A glutamate on one of the target's helices stands out at this site, because in the starting model it anchors the nanobody's CDR1 with both a salt bridge and a hydrogen bond. The target is a predicted N-acetyltransferase, or possibly one domain of it. Every structure here is a model, and every effect on binding comes from calculation rather than experiment.

Target sequence: MTNTFNIVEVRNSTDLEDTLKLFLKYVEYAGSLGINLAFQDISKELESMPGKYSPPTGELLLARDSTTGKPLACVGLRPLEGSYCEMKRLYVCEEARGLGLGTAMVKKIMEAGKSLGYKQIRLDTVPIMNDAVELYKKCGFETISAYYDTPLENTIFLGCQL

Starting nanobody: DVQLVESGGGSVQAGGSLRLSCAASGKIRITEVIGWFRQAPGKEREGVAAGLPRFDIIYYADSVKGRFTVSLDNAENTVYLQMNSLKPEDTALYYCAARDISYGYLRGEEGFAYWGQGTQVTVSS

In silico complex, binder last:
């Protein structure tokens, strides 16, 4: 069995820098679709990384190609109010799509949320940005009411019990 | 509020090279997009290159791709535009500009708020 990728918890400066590069590609992708992320204070988030994704309340995951070590995907988990957490910034490089990596990242961050003691993990998504809604539903997410105000039209909010 | 000062312009023969400098007044942030623009007499200002020099993520206009290269000297807070194989069509006033990444598509030319005064490049045939 050949592992195509390895998923690691971001704990050193090299992994953090590579994760930041992937977050920047996420921002570029959103921009290519006409989506402005300024309302989320994305620049402050990026400059403070790992920020709210830090242990013990958050988590930041990075996937690397098993052979080359090349960064392929990232995802973060950060606290919400109460016993809830939020999955943010799921990005899979174009050259790594079709490898099941998106599903693996979602399942791994859900495991992290459970291990950290959260009762529910939430996310929001805009379908034009990605068509991951089916992926999220297969991982146990279901549509929920909005948990914050967003100017982005057609935003779907999803949640999953952990 | 970053201040930008271009330098390194001048006159060269076609096929020659020049390196432009864009000195920033402070550290270039990881979220700071630096763009190079040019304006020839009687023409609209156009983008030449833009990106995140801190991460070496740079996009080039088709007219300069393969001939121009952007780089960063982080210690000197200076972004360079290396221009090789220059053509008379490259003659223009060259500007560097900055914006935050959150204000637009990385390959787009809109949203640049901080501009240098420009440096002239003249390429003789």
């Amino acid at each position: 069995m050949t592992n195509t990728f390895n998923i690691v918890e971001v704990r050193n400066s090299t992994d953090l820098e590579d994760t930041l590069k992937l977050f920047l590609k996420y921002v570029e992708y959103a921009g290519s679709l006409g989506i402005n992320l300024a309302f989320q204070d994305i620049s402050k988030e990026l400059e403070s990384m790992p920020g709210k994704y830090s242990p013990p309340t958050g988590e930041l995951l990075l996937a690397r190609d098993s052979t080359t070590g090349k960064p392929l995907a990232c995802v973060g988990l950060r606290p919400l109010e109460g016993s809830y957490c939020e999955m943010k910034r799921l990005y899979v490089c174009e050259e790594a799509r079709g490898l099941g990596l998106g599903t693996a990242m979602v399942k791994k961050i859900m495991e992290a949320g459970k291990s950290l003691g959260y009762k529910q993990i939430r996310l929001d998504t805009v379908p034009i940005m990605n068509d991951a809604v089916e992926l999220y539903k297969k991982c146990g997410f279901e549509t929920i009411s909005a948990y914050y105000d967003t100017p982005l039209e057609n935003t779907i909010f999803l949640g999953c019990q952990l | 509020d970053v201040q930008l000062v271009e330098s390194g312009g001048g006159s060269v023969q076609a096929g020659g090279s020049l390196r432009l400098s864009c000195a920033a007044s402070g550290k270039i942030r990881i979220t700071e997009v630096i763009g190079w623009f040019r304006q020839a007499p009687g023409k609209e200002r156009e983008g030449v290159a833009a990106g995140l020099p801190r991460f070496d993520i740079i996009y080039y206009a088709d007219s300069v791709k393969g001939r121009f290269t952007v780089s960063l000297d982080n210690a000197e807070n200076t972004v360079y535009l290396q221009m090789n194989s220059l053509k008379p069509e490259d003659t223009a006033l060259y500007y560097c500009a900055a914006r935050d990444i959150s204000y637009g598509y990385l390959r787009g030319e809109e949203g640049f708020a901080y501009w240098g005064q420009g440096t002239q490049v003249t390429v003789s045939s």

Numbering runs sequentially along each chain, with no antibody scheme. That glutamate is target E47, engaged by binder R29 and T31, while binder I30 rests against it and target L20 and L46. From CDR2, L52 and F55 cover target L24, and Y59 reaches target E28. CDR3 stretches across the target's V27, E28, G31, S32, A38 and S43. Each mutant is built on the incumbent, the best design so far, and compared with it.

## Mutant 1: I101L/S102L/Y105F

All three mutations fall in CDR3, where I101 touches target V27, S102 sits against target A38, and Y105 lies over target G31 and S32. Basically, the combination pushes predicted binding sharply downward.

The model cannot place this mutant reliably, so there are no new contacts to read. Swapping a small serine for leucine may crowd A38, but the reshaped side chain at 101 and the lost hydroxyl at 105 could also contribute.

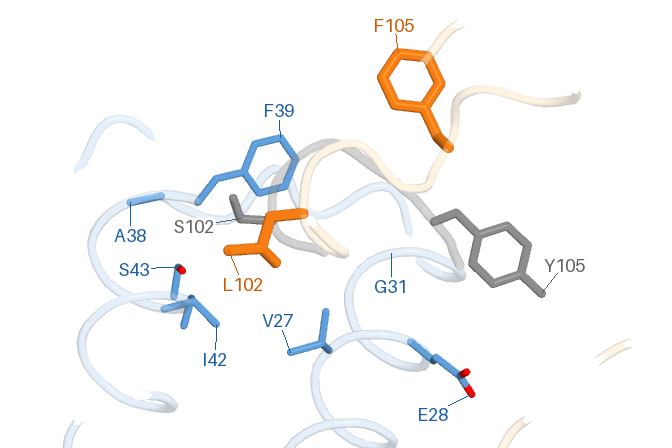
Binder S102L and Y105F near target V27, E28, G31 and A38, with old side chains gray, new ones orange and target residues blue. The close-ups each come from a single predicted structure, whose polar contacts are dashed; the description keeps to bonds found in a majority of the models.

## Mutant 2: T31S/I101P

In CDR1, T31 hydrogen-bonds to target E47 and nestles against S43 and L46, while I101 in CDR3 covers target V27. The computed call for the pair is much weaker binding than the incumbent's.

No trustworthy pose emerges. Serine keeps the hydroxyl but gives up threonine's methyl group, and proline removes a backbone NH and constrains the loop. Either could be costly.

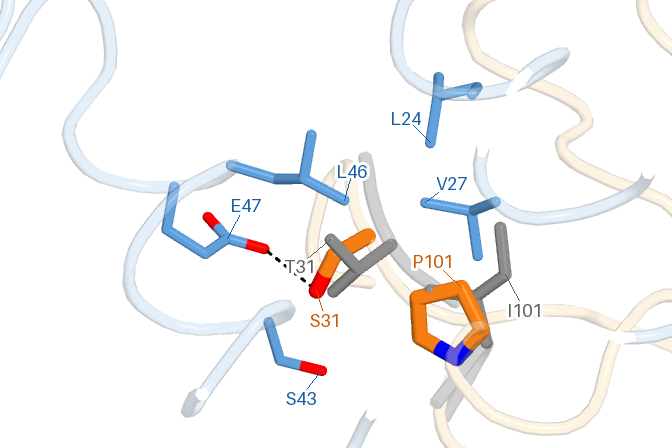
T31S and I101P with target L24, V27, S43, L46 and E47.

## Mutant 3: I30L/S102G/Y105L

Binder I30 fits among target L20, L46 and E47, S102 meets A38, and Y105 covers G31 and S32. Should these mutations be made, recognition of the target is expected to deteriorate.

The binding mode is again uncertain. Leucine moves the branch point of a well-surrounded side chain at 30, glycine may loosen CDR3, and 105 loses its flat ring. I can't apportion the loss among them.

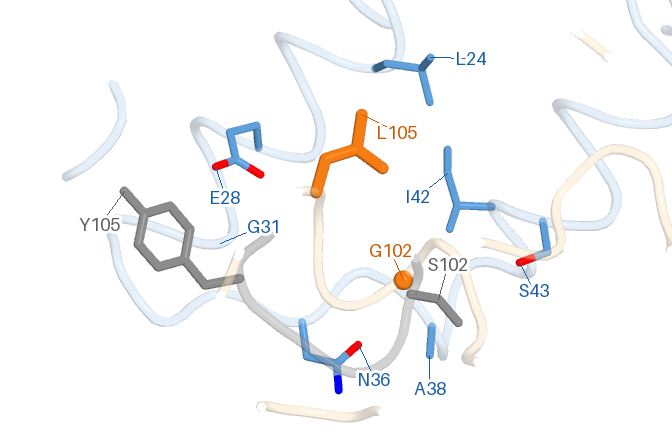
S102G and Y105L alongside target E28, G31, N36 and A38.

## Mutant 4: Y105W

Now take Y105W alone, which enlarges the ring lying on target G31 and S32. It leaves predicted binding about where it was.

Tryptophan covers the same residues, while elsewhere binder I30 loses touch with target L20. A glycine leaves an open patch of helix that can accommodate a broad ring, but here the extra area finds no new partner. The starting design remains the incumbent.

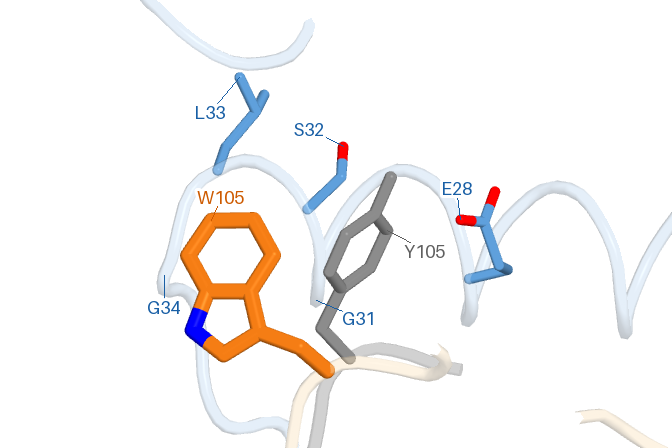
Y105W beside target E28, G31, S32 and G34.

## Mutant 5: Y59K/Y105S

Y59 in CDR2 leans on target E28 and hydrogen-bonds to it, and Y105 is the ring over G31 and S32. On this prediction, the two mutations together make binding essentially no different.

K59 forms a salt bridge with E28, and S105 only grazes G31. The new charge pair might offset the lost ring, or both changes might simply matter little. Neither is carried forward.

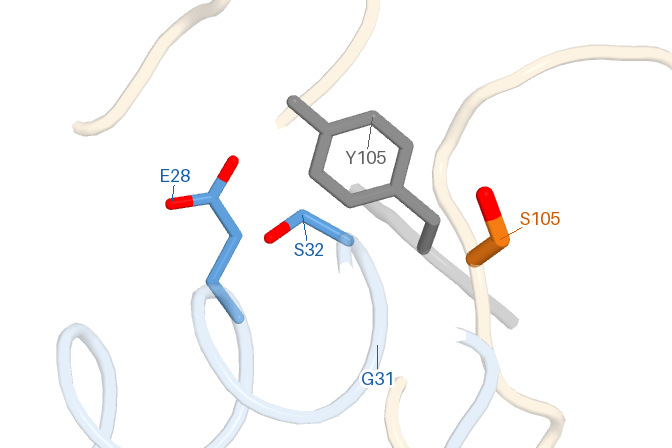
Y105S with target E28, G31 and S32.

## Mutant 6: D100Y/Y105F

D100 in CDR3 hydrogen-bonds to target S43 but also sits near the like charge of E47, and Y105 contacts G31 and S32. Modelled binding falls a long way with this pair.

There is no dependable pose to inspect. Since 105 has accepted both tryptophan and serine, I suspect D100Y more than the conservative Y105F. Relieving the charge repulsion may not compensate for losing the bond to S43 and inserting a bulky ring.

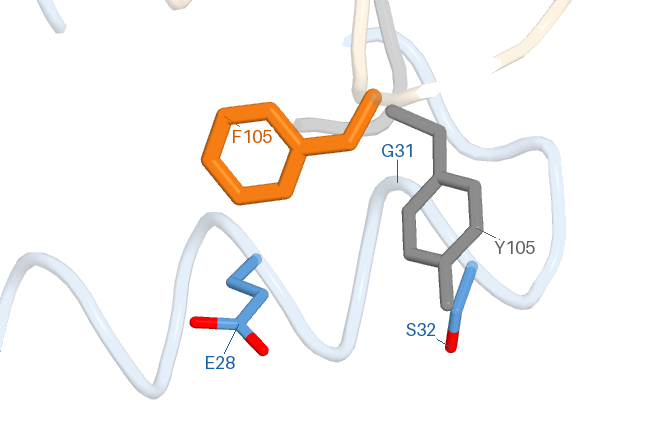
Y105F next to target E28, G31 and S32.

## Mutant 7: S102Y

This single mutation puts a large aromatic where the binder's serine meets target A38. The prediction is for greatly weakened binding relative to the incumbent.

The complex is no longer modelled with confidence, and this time one mutation is responsible. There may be too little room beside the target loop for a ring. That would also fit the leucine mutant, although the glycine mutant cautions against assuming that smaller is better.

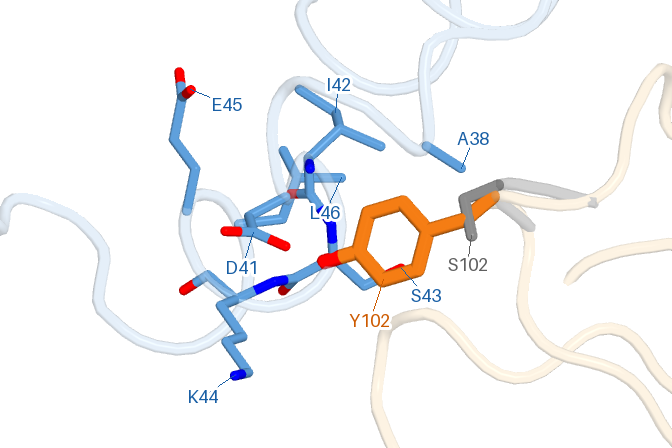
S102Y, laid onto the earlier design's pose, among target A38, D41, I42, S43 and L46.

## Mutant 8: R29G/S102F

R29 in CDR1 lies along target E47 and forms a salt bridge with it, while S102 abuts A38. If both are replaced this way, recognition is predicted to suffer.

The model offers no firm placement. Glycine cannot supply the charge pair, and phenylalanine brings nearly the same bulk as tyrosine to 102. The ring could explain the loss by itself, so this says little about R29.

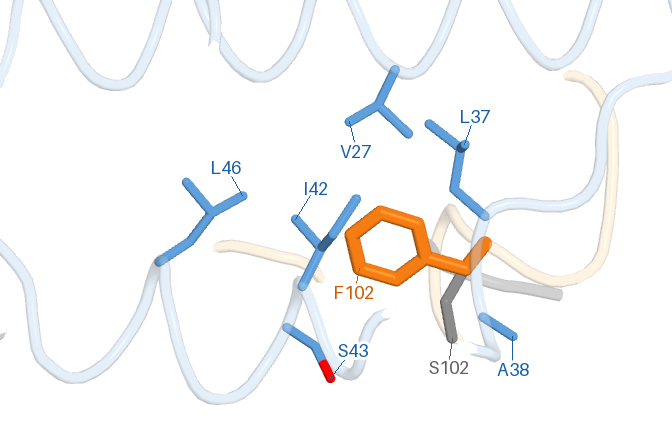
S102F with target V27, L37, A38, I42 and S43.

## Mutant 9: R29Y/D100Y

Consider the two charged binder residues near target E47: R29, which pairs with it, and D100, which bonds to S43. Turning both into tyrosine badly hurts predicted binding.

With no reliable pose, I can only infer that this polar corner suits the original residues better than two rings. Both mutants containing D100Y fare very poorly, though neither isolates it.

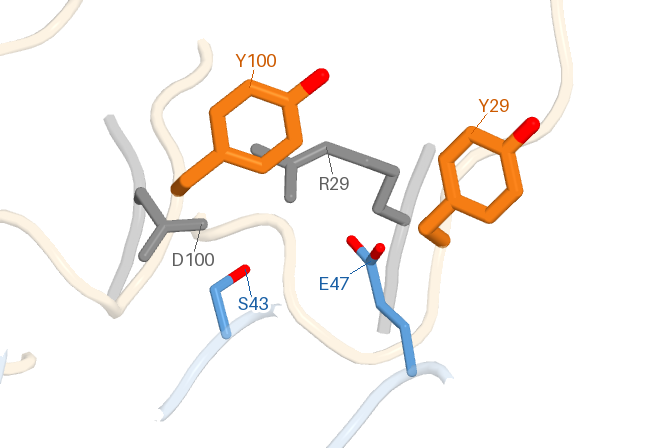
R29Y and D100Y near target S43 and E47.

## Mutant 10: Y105T

Here a short, branched side chain replaces the tyrosine over target G31 and S32. By this calculation, Y105T makes binding neither appreciably stronger nor weaker.

Threonine keeps the G31 contact but not the one with S32, and binder I30 again loses target L20. In the starting background, position 105 appears tolerant of size, perhaps because it rests on an open surface. The incumbent is unchanged.

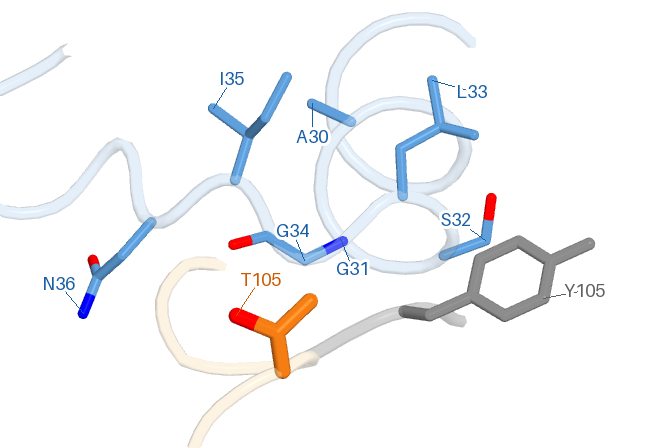
Y105T, with the old binder laid onto the new pose, near target G31, S32, G34 and N36.

## Mutant 11: T31L

T31 sits against target S43, L46 and E47 and hydrogen-bonds to the glutamate. Put simply, leucine here drives predicted binding steeply down.

The mutant has no convincing pose. Leucine is larger and has no hydroxyl, so it probably fits poorly against these partly polar neighbours. The earlier serine mutant kept the hydroxyl and also did badly, but it carried I101P, so shape and hydrogen bonding remain entangled.

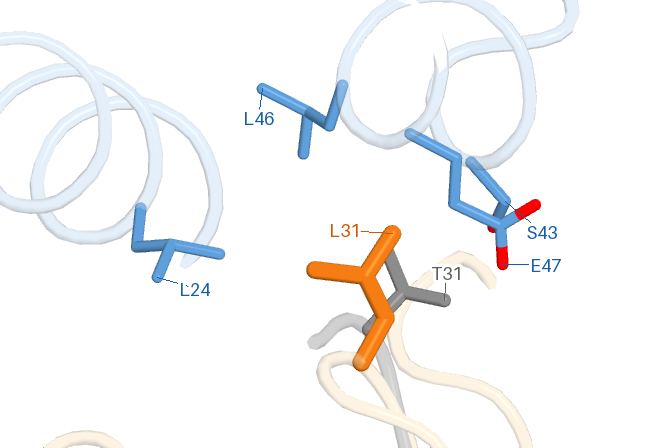
T31L with target L24, S43, L46 and E47.

## Mutant 12: R29K/F55M/S102Y

R29 pairs with target E47, F55 in CDR2 spreads over target L20, K21 and L24, and S102 touches A38. The computed verdict is binding far weaker than the incumbent's.

Once more the placement is unreliable. Lysine preserves the charge and methionine the hydrophobicity, but S102Y is very damaging on its own, so neither can be judged here.

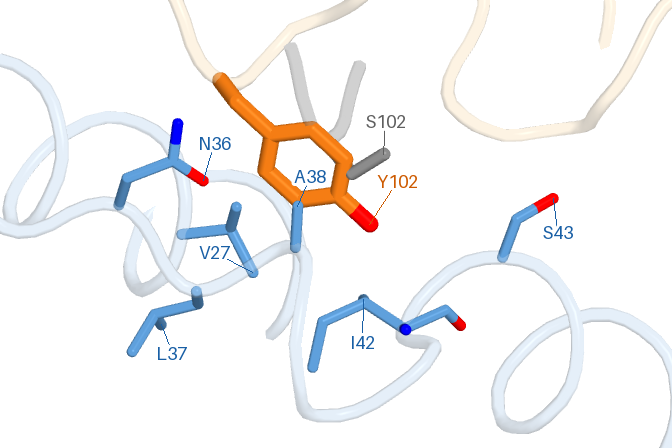
S102Y beside target N36, L37, A38, I42 and S43.

## Mutant 13: I58L

I58 lies in CDR2 and makes no consistent contact with the target. With leucine in its place, recognition is expected to improve.

L58 doesn't engage the target either. Elsewhere, binder F55 gains contact with target E17, and the backbone of binder L106 forms a hydrogen bond to target E28. The effect seems indirect, perhaps a subtle resettling of the loops, and the contacts don't reveal how it arises. This mutant becomes the incumbent.

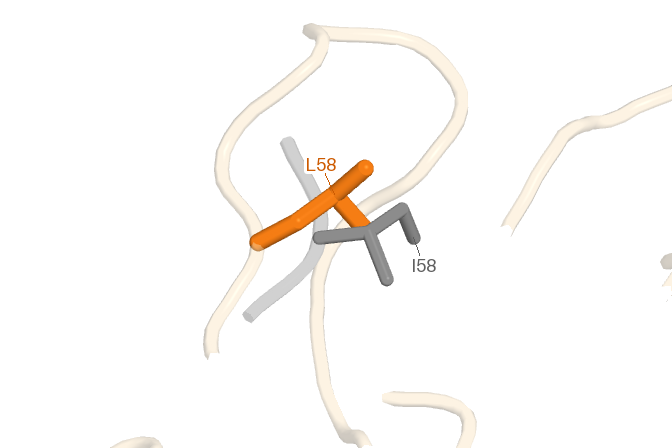
I58L, with no target residue close enough to be drawn.

## Mutant 14: I101V/Y103Q

Turn back to CDR3, where the incumbent's I101 touches target L24 and V27, and Y103 has no stable partner. Together, I101V and Y103Q help predicted binding.

Valine keeps both hydrophobic contacts, and Q103 just brushes target A38. Unlike the leucine and proline tried earlier, valine retains isoleucine's beta branch, which may preserve the loop's shape with less bulk. The contacts change too little to explain the gain or credit either mutation. Both join I58L in the incumbent.

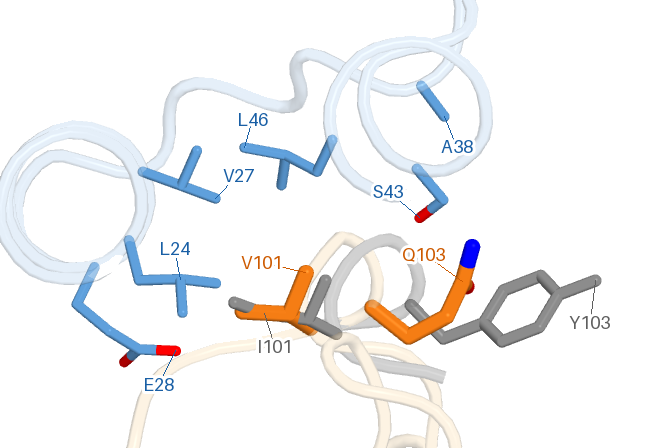
I101V and Y103Q with target L24, V27, A38, S43 and L46.

## Mutant 15: Y105W

Y105W returns in the new background, where the tyrosine still lies on target G31 and S32. On this prediction, it makes binding weaker.

The tryptophan adds target E28 to its contacts, but binder R54 in CDR2 loses the salt bridge it makes with target E17 in the incumbent. The larger ring may shift the nanobody slightly at that bridge's expense. Because the same mutation was neutral earlier, its effect seems to depend on its surroundings. The incumbent stays.

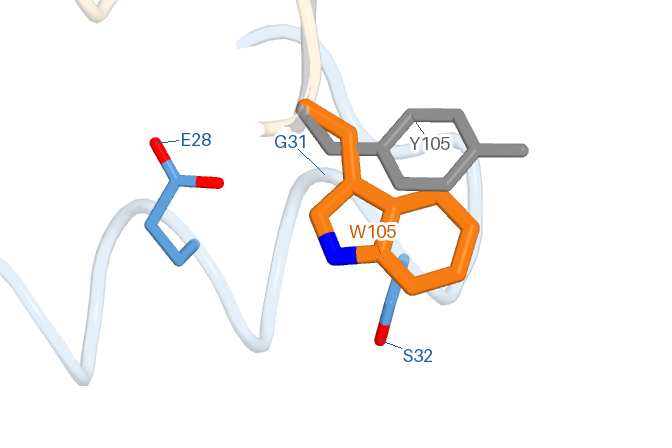
Y105W against target E28, G31 and S32.

## Mutant 16: L52W/Q103Y/Y105W

L52 in CDR2 touches target L24, Q103 skims A38, and Y105 covers G31 and S32. Basically, these three aromatic substitutions push predicted binding upward.

W52 stays on L24, and W105 on G31 and S32. The restored Y103, which had no steady partner before, now lies across target G31, G34, I35 and N36. Binder I30 picks up target L24 and L46, and binder I57 also reaches L24. In exchange, I30 loses E47, T31 loses L46, and the L106 backbone bond to E28 disappears.

I read this as a modest reseating that surrounds L24 more fully and brings CDR3 against the target loop. No single mutation can take the credit, especially as Y105W alone weakens predicted binding in this background. All three are kept.

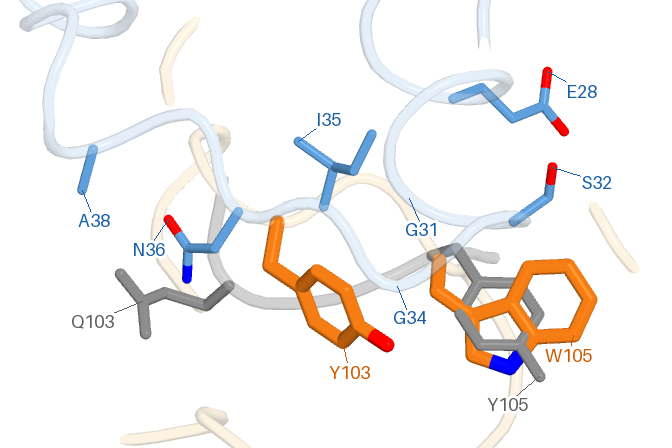
Q103Y and Y105W with target G31, S32, G34, I35 and N36.

## The resulting design

Mutant 16 is the best overall, with a confidently modelled interface and much better predicted binding than the start. It carries L52W/I58L/I101V/Y105W, with 103 back at its original tyrosine.

Final nanobody: DVQLVESGGGSVQAGGSLRLSCAASGKIRITEVIGWFRQAPGKEREGVAAGWPRFDILYYADSVKGRFTVSLDNAENTVYLQMNSLKPEDTALYYCAARDVSYGWLRGEEGFAYWGQGTQVTVSS

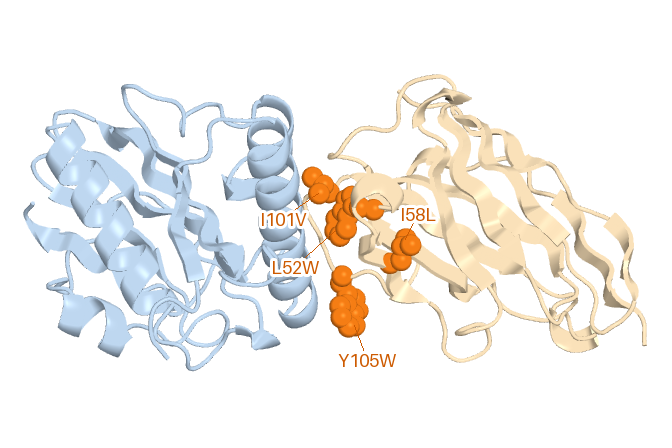
The whole final complex, with the target pale blue, the binder pale orange, and side chains that differ from the start as orange spheres.

## What this target wants

The predictions favor hydrophobic cover for the target's L20, L24 and L46, supplied by binder I30, W52, F55, I57 and V101, the last now resting on target S43 and L46. Positive residues meet the flanking glutamates, R29 pairing with target E47 and R54 with target E17, while L106 lies against target E28.

Around target S43 and A38, the models prefer compact polar side chains. T31 fits against S43 and E47, D100 hydrogen-bonds to S43, and S102 sits on A38 while its backbone bonds to that of target L37. Bulk here is the main thing to avoid, most clearly leucine at 31 and tyrosine at 102, and probably tyrosine at 100.

Aromatics at 103 and 105 suit the open surface around target G31 and G34, but their predicted benefit appears only in combination with W52. Finally, the models reward attention to positions outside the contact surface, since leucine at 58 improves computed binding without steadily touching the target.